# How a helical minibinder meets a CHAP domain protein

The starting design was a 63-residue minibinder that laid two helices against a loop-rich surface of a CHAP domain-containing protein from Pseudomonadota. All structures and binding effects described here were computed, not measured.

Target sequence: MLAVSLLACLTACGGGHPDVGTQTSLTCVPYARQISGIQLSGNAWAWWDEAAGRYPRSQTPQRGAVLVFKPYGAMTSGHLAVVTSVQDSRDIHVTQSNWVPYRIETNQPVIDVSPANDWTQVRVWYEPVNEMGATVYPTYGFILPH

Starting design: QEITQEQFDELSSQIMFNIEEAIEFSRGTKDRKKLKKLYERLGESLEEMSQLMKAYEELKKAA

The predicted pose of the binder on its target:
């Protein structure tokens, strides 16, 4: 059976809205590209430098922007999350694939804990236990689609 | 069911990352219901890694 059946499972009986835990083999880069429309490639961490001269970069969240995570610990490729809403200067919701392996998650809280409020240090919701994760992840900032 | 080298790299990273995250959460709680969910997540991570390693063997044979 081909990977097509996994994609069909991703959307079939999951209801009308993407929810936390929708199963997928889609990894964070192709997902972020699909959702944001930003046409960058390579590993997640490489998007930051690749965006220079091609897409605006910002230390302030905006809906539709991509938050770029640095490599950290076992997360050696970094990660990408797409901003779905901004609650305040330190609090956003994101959609992302593969933060929990093989899952698309939506409306997941992410908070900025950087001293300068520059979105270089964040905590991310950990859905398996419905709590904000305690780990502080290093991040570059946001890439804007236009 | 072919995976790419890029997919393997990211999935293996995220599985290991989730193992580390679940362990860190388990250190911070005595709540048995949360610990049960964390142990279930860890079991899923081991199964995910096993399946990923099987797919990796197929990738290496194709290369």

Helix 1 made most of the contacts. At one end, binder E10 and L11 sat by target T27. In the middle, binder Q14, I15, F17 and N18 met the target loop from N98 to P101, and farther along, binder E21 and F25 lay against target Y126. Helix 2 ran alongside, reaching target Y102, P128, V129 and E131.

Each variant was built on the baseline, meaning the best design so far, and its changes were carried forward only if predicted binding improved.

## Along the face of helix 1

The first variant was E10N/F25L. Binder E10 had rested on target T27 and C28, hydrogen bonding to N98 and the C28 backbone, while F25 covered target Y126, V129, E131 and G133. Predicted affinity stood about level with the baseline's, so neither change was kept. N10 retained only target T27, and L25 met target Y126, G133 and A134. The glutamate's hydrogen bonds were apparently dispensable here.

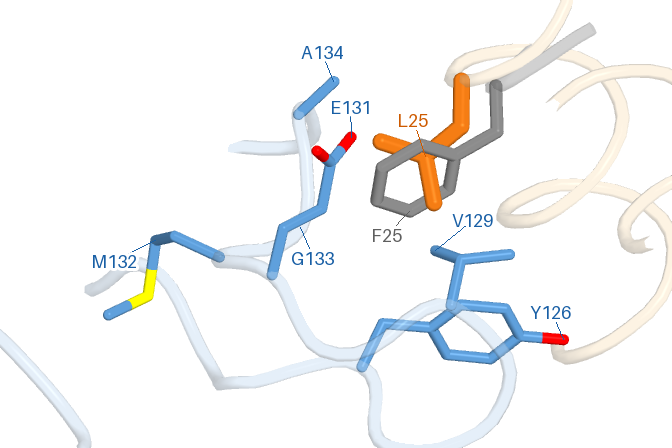
F25L beside target Y126, V129 and G133, with the old side chain gray, the new one orange and target residues blue. In every panel, a dashed line is a polar contact in that particular model; the text goes by what most predictions agree on, which may be fewer bonds.

In S13I/R41A, the serine had hydrogen bonded to target A74 and T76, and the arginine had leaned on target P128. Our model estimated that the pair diminished binding, and it could not place the binder reliably. Losing a small hydroxyl-bearing side chain or a long packing one could each explain this.

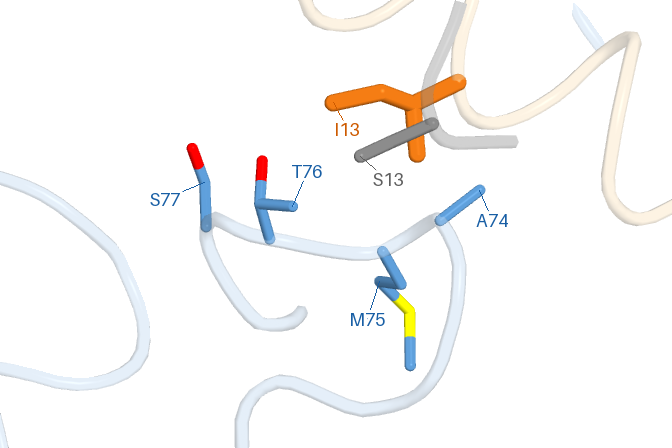
S13I next to the target loop from A74 to S77.

E21K/L38R put positive charges on both helices. E21 had touched target Y126 and hydrogen bonded to T135 and Y137, and L38 had rested on target V129. The substitutions sharply reduced predicted affinity, leaving no dependable pose. Arginine may have suited the hydrophobic valine poorly, but this variant could not separate that from the charge reversal.

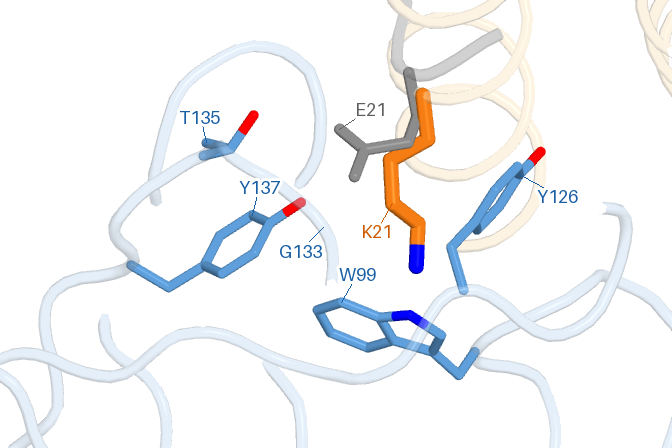
E21K near target Y126, T135 and Y137, with the variant laid onto the earlier design's pose.

Next came Q1K/Q14E. Q1 had grazed target A3, while Q14 lay against target N98 and bonded to its backbone. In summary, the prediction was a roughly neutral change. K1 found no lasting contact. E14 hydrogen bonded to target N98 and the C28 backbone while binder E10 lost those same bonds, suggesting that one carboxylate had simply stood in for another.

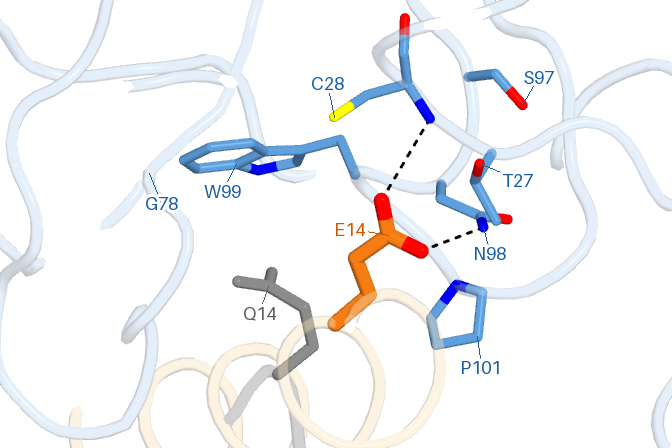
Q14E among target C28, N98 and W99.

E20D/K37R altered two peripheral residues, with E20 just reaching target A74 and K37 skimming target P128 and V129. With these changes, the binder's engagement was expected to be about preserved. D20 stayed marginal and R37 settled on target V129. Both kept their original charge, which may be why little changed.

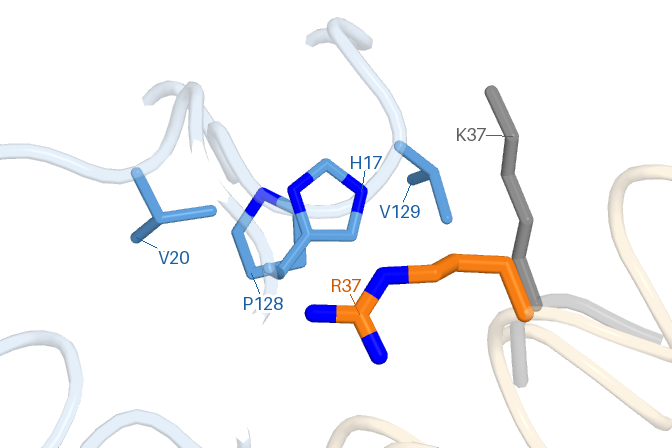
K37R near target P128 and V129.

## Around target T27 and the edges of the site

E6S/E10R replaced one glutamate that brushed target G42 and N43 and another that bonded to target C28 and N98. The computed takeaway was that binding deteriorated, and no trustworthy pose emerged. A long, positive arginine may have fitted poorly beside that stretch of backbone, though E6S could have contributed.

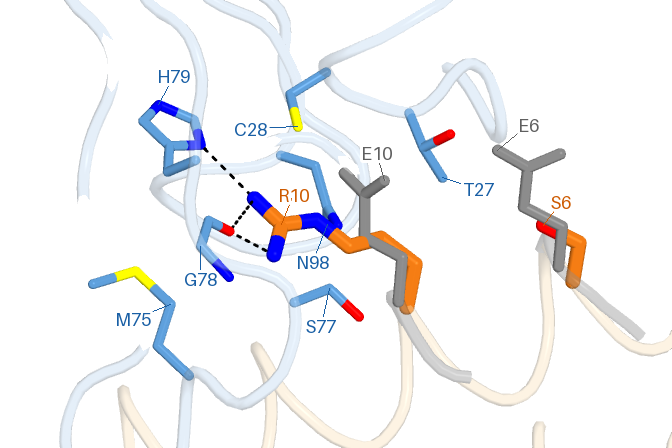
E10R and E6S, with target T27, C28 and N98.

E10Q/I15M swapped the acid facing target C28 and N98 for its amide, and replaced the isoleucine resting on target P101. Modelled affinity fell below the baseline's. The binder's placement was uncertain, so contacts could not say whether the lost charge or the more flexible methionine mattered more.

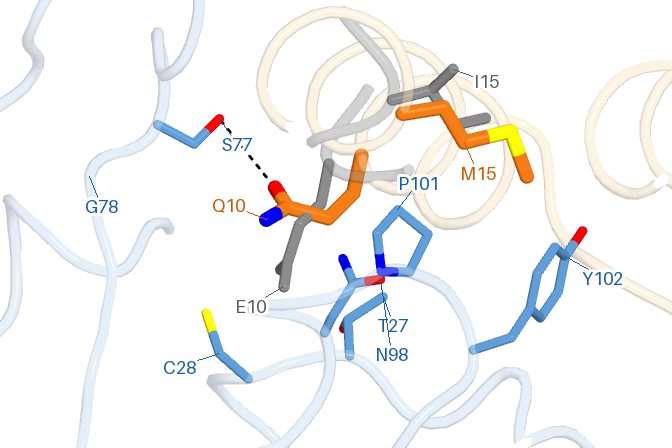
E10Q and I15M, with target C28, N98 and P101.

In M16I/E20R, both original residues had only grazed target A74. Our model estimated that binding hardly changed. Both replacements packed against that alanine, while binder E10 lost its packing on target C28 and its bond to N98. The gains and losses may have cancelled, or neither mattered much.

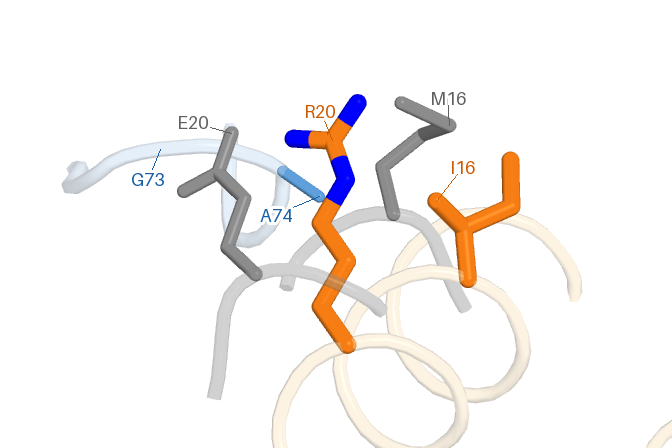
M16I and E20R beside target G73 and A74.

E10D/E48D shortened two acids by one carbon each. E10 had reached target T27, C28 and N98, and E48 had lain against target Y102. The substitutions were predicted to reduce affinity and gave no clear pose. Since charge was unchanged, lost reach at one or both positions was a plausible cause.

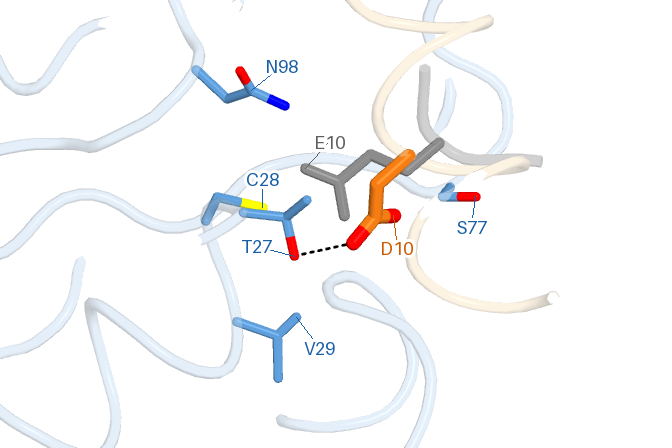
E10D near target T27, C28 and N98.

With Q7R/R41K, the glutamine had lightly touched target S25 and T27, and the arginine had sat on target P128. The prediction, in short, was a large setback, with no reliable placement. This was the second loss involving R41, hinting that positive charge alone was not enough there, although R7 could have been responsible.

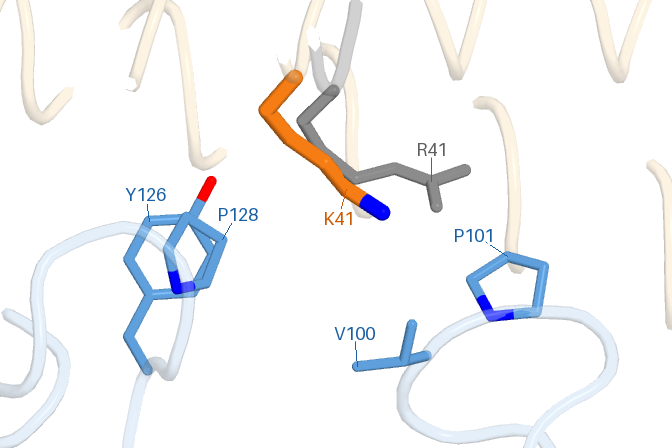
R41K near target P101, Y126 and P128.

## The aromatic patch and its flanks

F17L/F25Y changed two phenylalanines of the starting design, which was still the baseline. F17 had lain on target W99 and Y137, and F25 on target Y126, V129, E131 and G133. Once the binder took on this pair, its predicted engagement was enhanced, and the variant became the baseline.

L17 kept both partners and added target M75. Y25 stayed on target Y126 and V129 and hydrogen bonded to E131, which phenylalanine's side chain could not do. Binder Q14 gained a bond to the target W99 backbone, and target Y126 traded its bond with binder N18 for one with the backbone of binder A22. Either the leucine's fit or the new hydroxyl could have driven the gain.

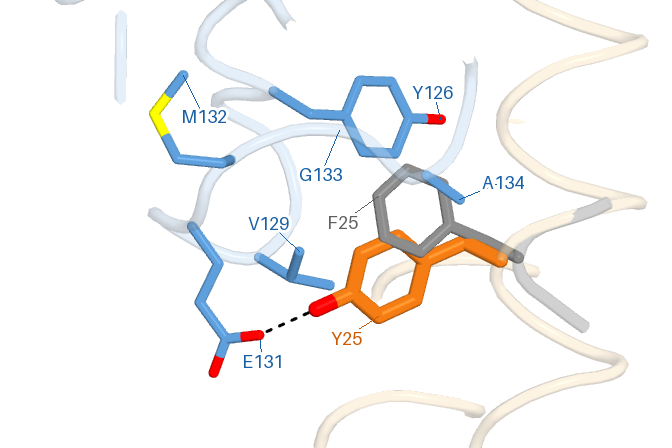
F25Y among target Y126, V129 and E131.

E10Y/L52G replaced the glutamate bonded to target C28 and N98, along with a leucine at the fringe of target Y102. The takeaway was that predicted binding deteriorated badly, with the pose unresolved. Tyrosine may have been too bulky for that spot, and glycine tends to destabilize helices.

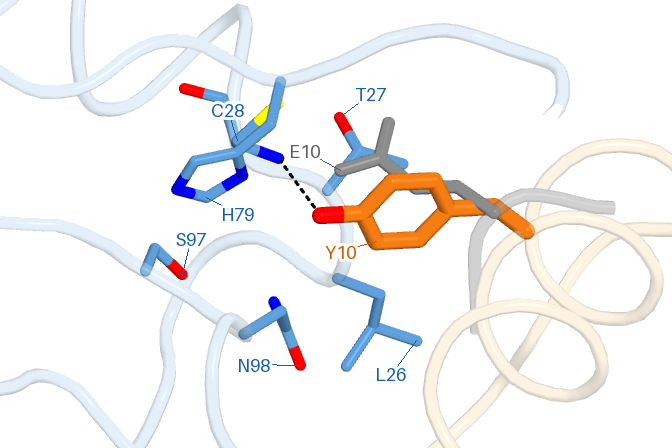
E10Y beside target T27, C28 and N98.

E10R/Y25Q altered both ends of helix 1's contact strip, where E10 held target C28 and N98 and Y25 held target Y126, V129 and E131. Computed affinity stood far below the baseline's. The binder adopted a different pose, with R10 against target W99 and Y137 and Q25 lacking a stable partner. Changing both ends together may have removed what kept the helix in register.

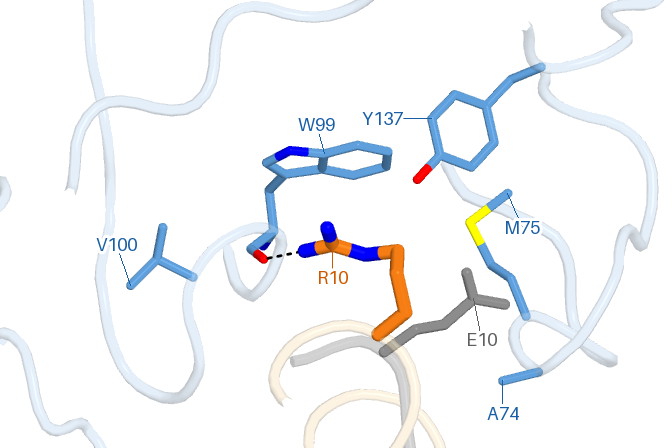
E10R near target W99 and Y137, with the old binder laid onto the new pose.

## Target Y102 and the helix 2 side

In L11D/K37R, the leucine had packed against target Y102 and the lysine had skimmed target P128. Our model estimated that the pair weakened binding, even though D11 hydrogen bonded to target N98 and Y102 and R37 rested on target P128. Because K37R had been tolerated earlier, L11D was the likelier cause. Stripping water from a carboxylate can cost more than new hydrogen bonds repay.

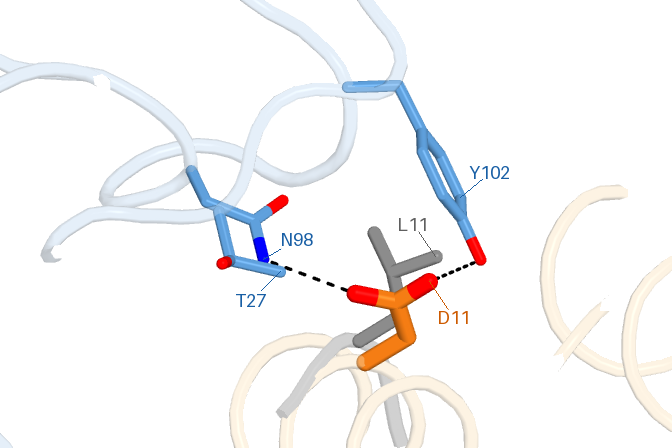
L11D among target T27, N98 and Y102.

Q7A/L11Y replaced a glutamine that now bonded to the target S25 backbone and enlarged the leucine on target Y102. The predicted result amounted to a major setback. Y11 reached target S25, T27, N98 and Y102, but A7 made no lasting contact and binder Q14 lost its bond to target W99. The ring may have nudged the helix, though the contacts did not explain so large a drop.

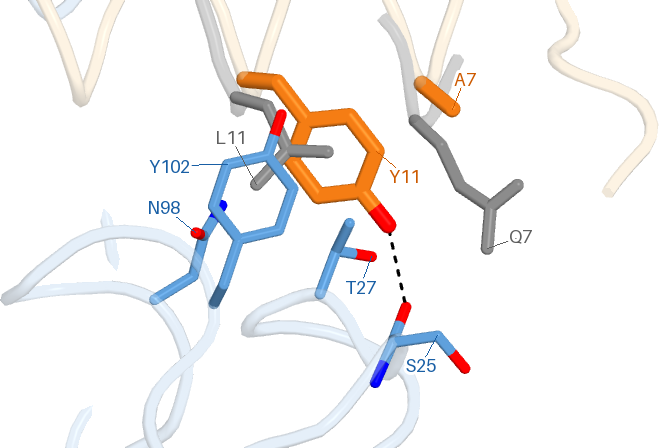
L11Y and Q7A, with target S25, T27, N98 and Y102.

K34L/E44I made helix 2 more hydrophobic. K34 had touched target V129 and formed a salt bridge with E131, while E44 lay against target H17. With these changes, engagement was expected to be severely impaired, and no convincing pose was found. Leucine cannot form that salt bridge, a likely cost, but E44I was not tested separately.

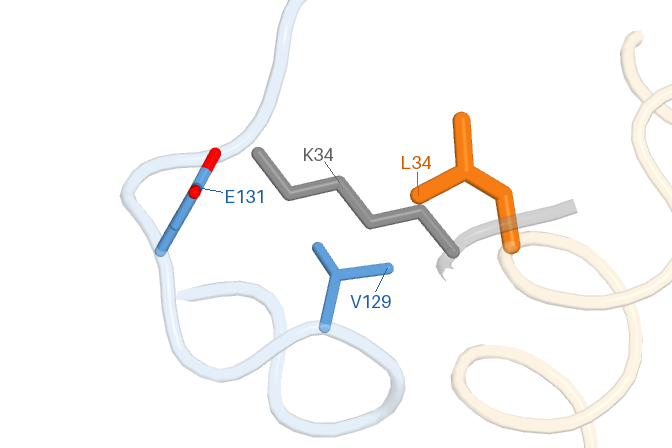
K34L near target V129 and E131, with the variant laid onto the earlier design's pose.

## From target Y126 to N98

In E21L/R41G, the glutamate had touched target Y126 and bonded to A134 and T135, and the arginine had covered target P128. The model's takeaway was that binding worsened. The pose shifted, with L21 on target W99 and Y126 and the G41 backbone bonded to target G16. Binder L11, S13 and Q14 each lost a contact, so the local gains seemingly came at the expense of helix 1's overall fit.

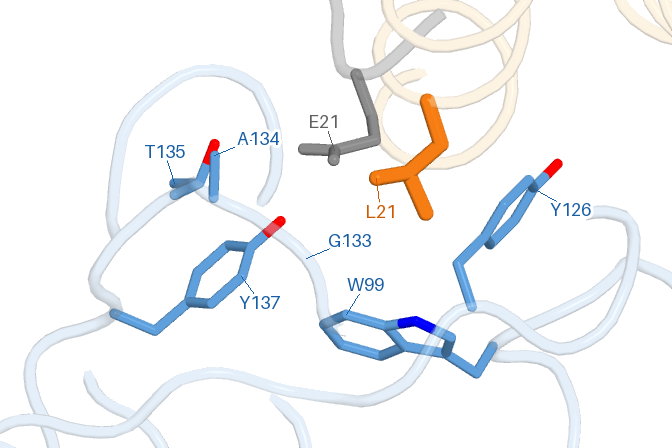
E21L among target W99, Y126 and T135.

E10D/E21K shortened the acid bonded to target C28 and N98 and reversed the charge of the one bonded to target A134 and T135. Predicted affinity rose above the baseline's, and both changes joined F17L/F25Y.

D10 rested on target T27 and bonded through its own backbone to target N98, while K21 kept only target Y126. Binder N18 regained its bond to that tyrosine and L11 returned to target T27, although binder Q14 lost its bonds to the target backbone and L17 left target Y137. These trades did not clearly explain the gain. Both changes had appeared in losing variants, so their earlier partners, E48D and L38R, may have been at fault, or the F17L/F25Y background mattered.

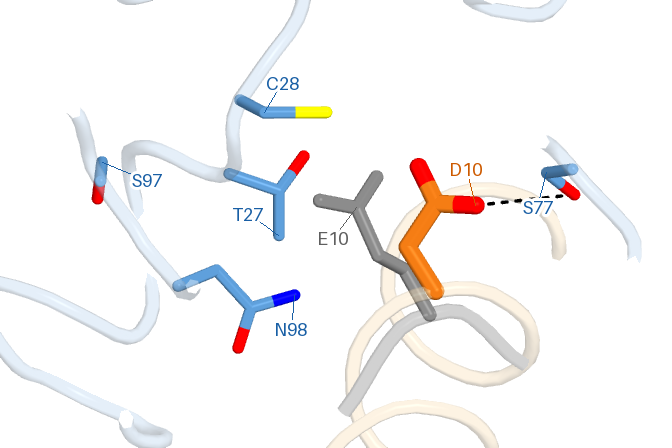
E10D beside target T27, S77 and N98.

Q14M/E40A replaced a glutamine that now merely leaned on target N98 and a glutamate with no regular target contact. Our model estimated that the pair boosted binding, and both changes were kept. M14 nestled against target M75, N98 and W99, while A40 stayed out of contact. A flexible hydrophobic side chain probably suited this spot better than an amide that had lost its hydrogen bonds, though alanine may also have steadied helix 2.

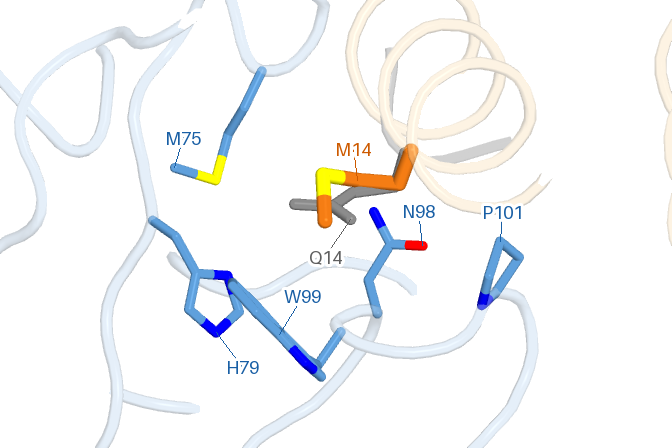
Q14M among target M75, N98 and W99.

## The whole interface

That last variant was the best overall. It carried E10D/Q14M/F17L/E21K/F25Y/E40A and was predicted to bind far better than the starting design, with a confidently modelled interface.

Final design: QEITQEQFDDLSSMIMLNIEKAIEYSRGTKDRKKLKKLYARLGESLEEMSQLMKAYEELKKAA

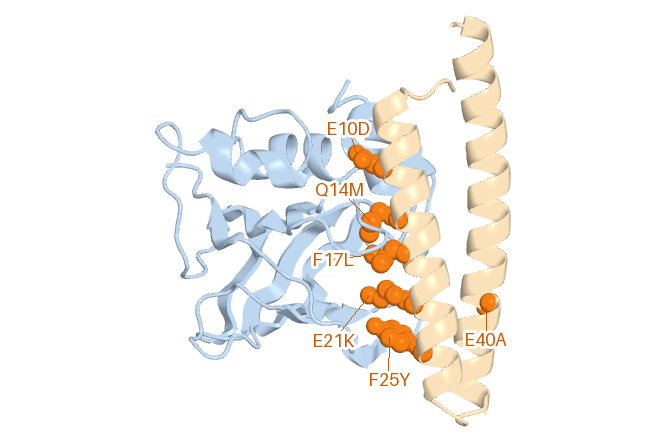
The final complex, with the target pale blue, the binder pale orange and side chains that differ from the start as orange spheres.

The predictions favored a hydrophobic strip along helix 1, with L11 on target T27 and Y102, M14 on target M75 and W99, I15 on target P101, and L17 on target A74 and M75. Polar residues bordered it, with S13 bonding to the target A74 backbone and N18 to target W99 and Y126. Binder K21 and Y25 both lay on target Y126, and Y25 ended up hydrogen bonded to target A134 and T135, consistent with a site that suits a large side chain with a polar tip.

At binder position 10, the predictions accepted aspartate, asparagine or glutamate, depending on the accompanying changes. On helix 2, they favored keeping the K34 salt bridge to target E131, L38 on target V129, E48 on target Y102, and R41 on target P128 despite the nearby positive charge of target R103.

They disfavored variants with arginine, tyrosine or glutamine at binder position 10, aspartate or tyrosine at 11, isoleucine at 13, or any of the replacements tried for R41. Because changes came in pairs, these preferences remain inferences. Extra contacts alone did not ensure better predicted binding, and the favored designs refined the packing near target M75, W99 and Y126 while leaving helix 2's contact residues in place.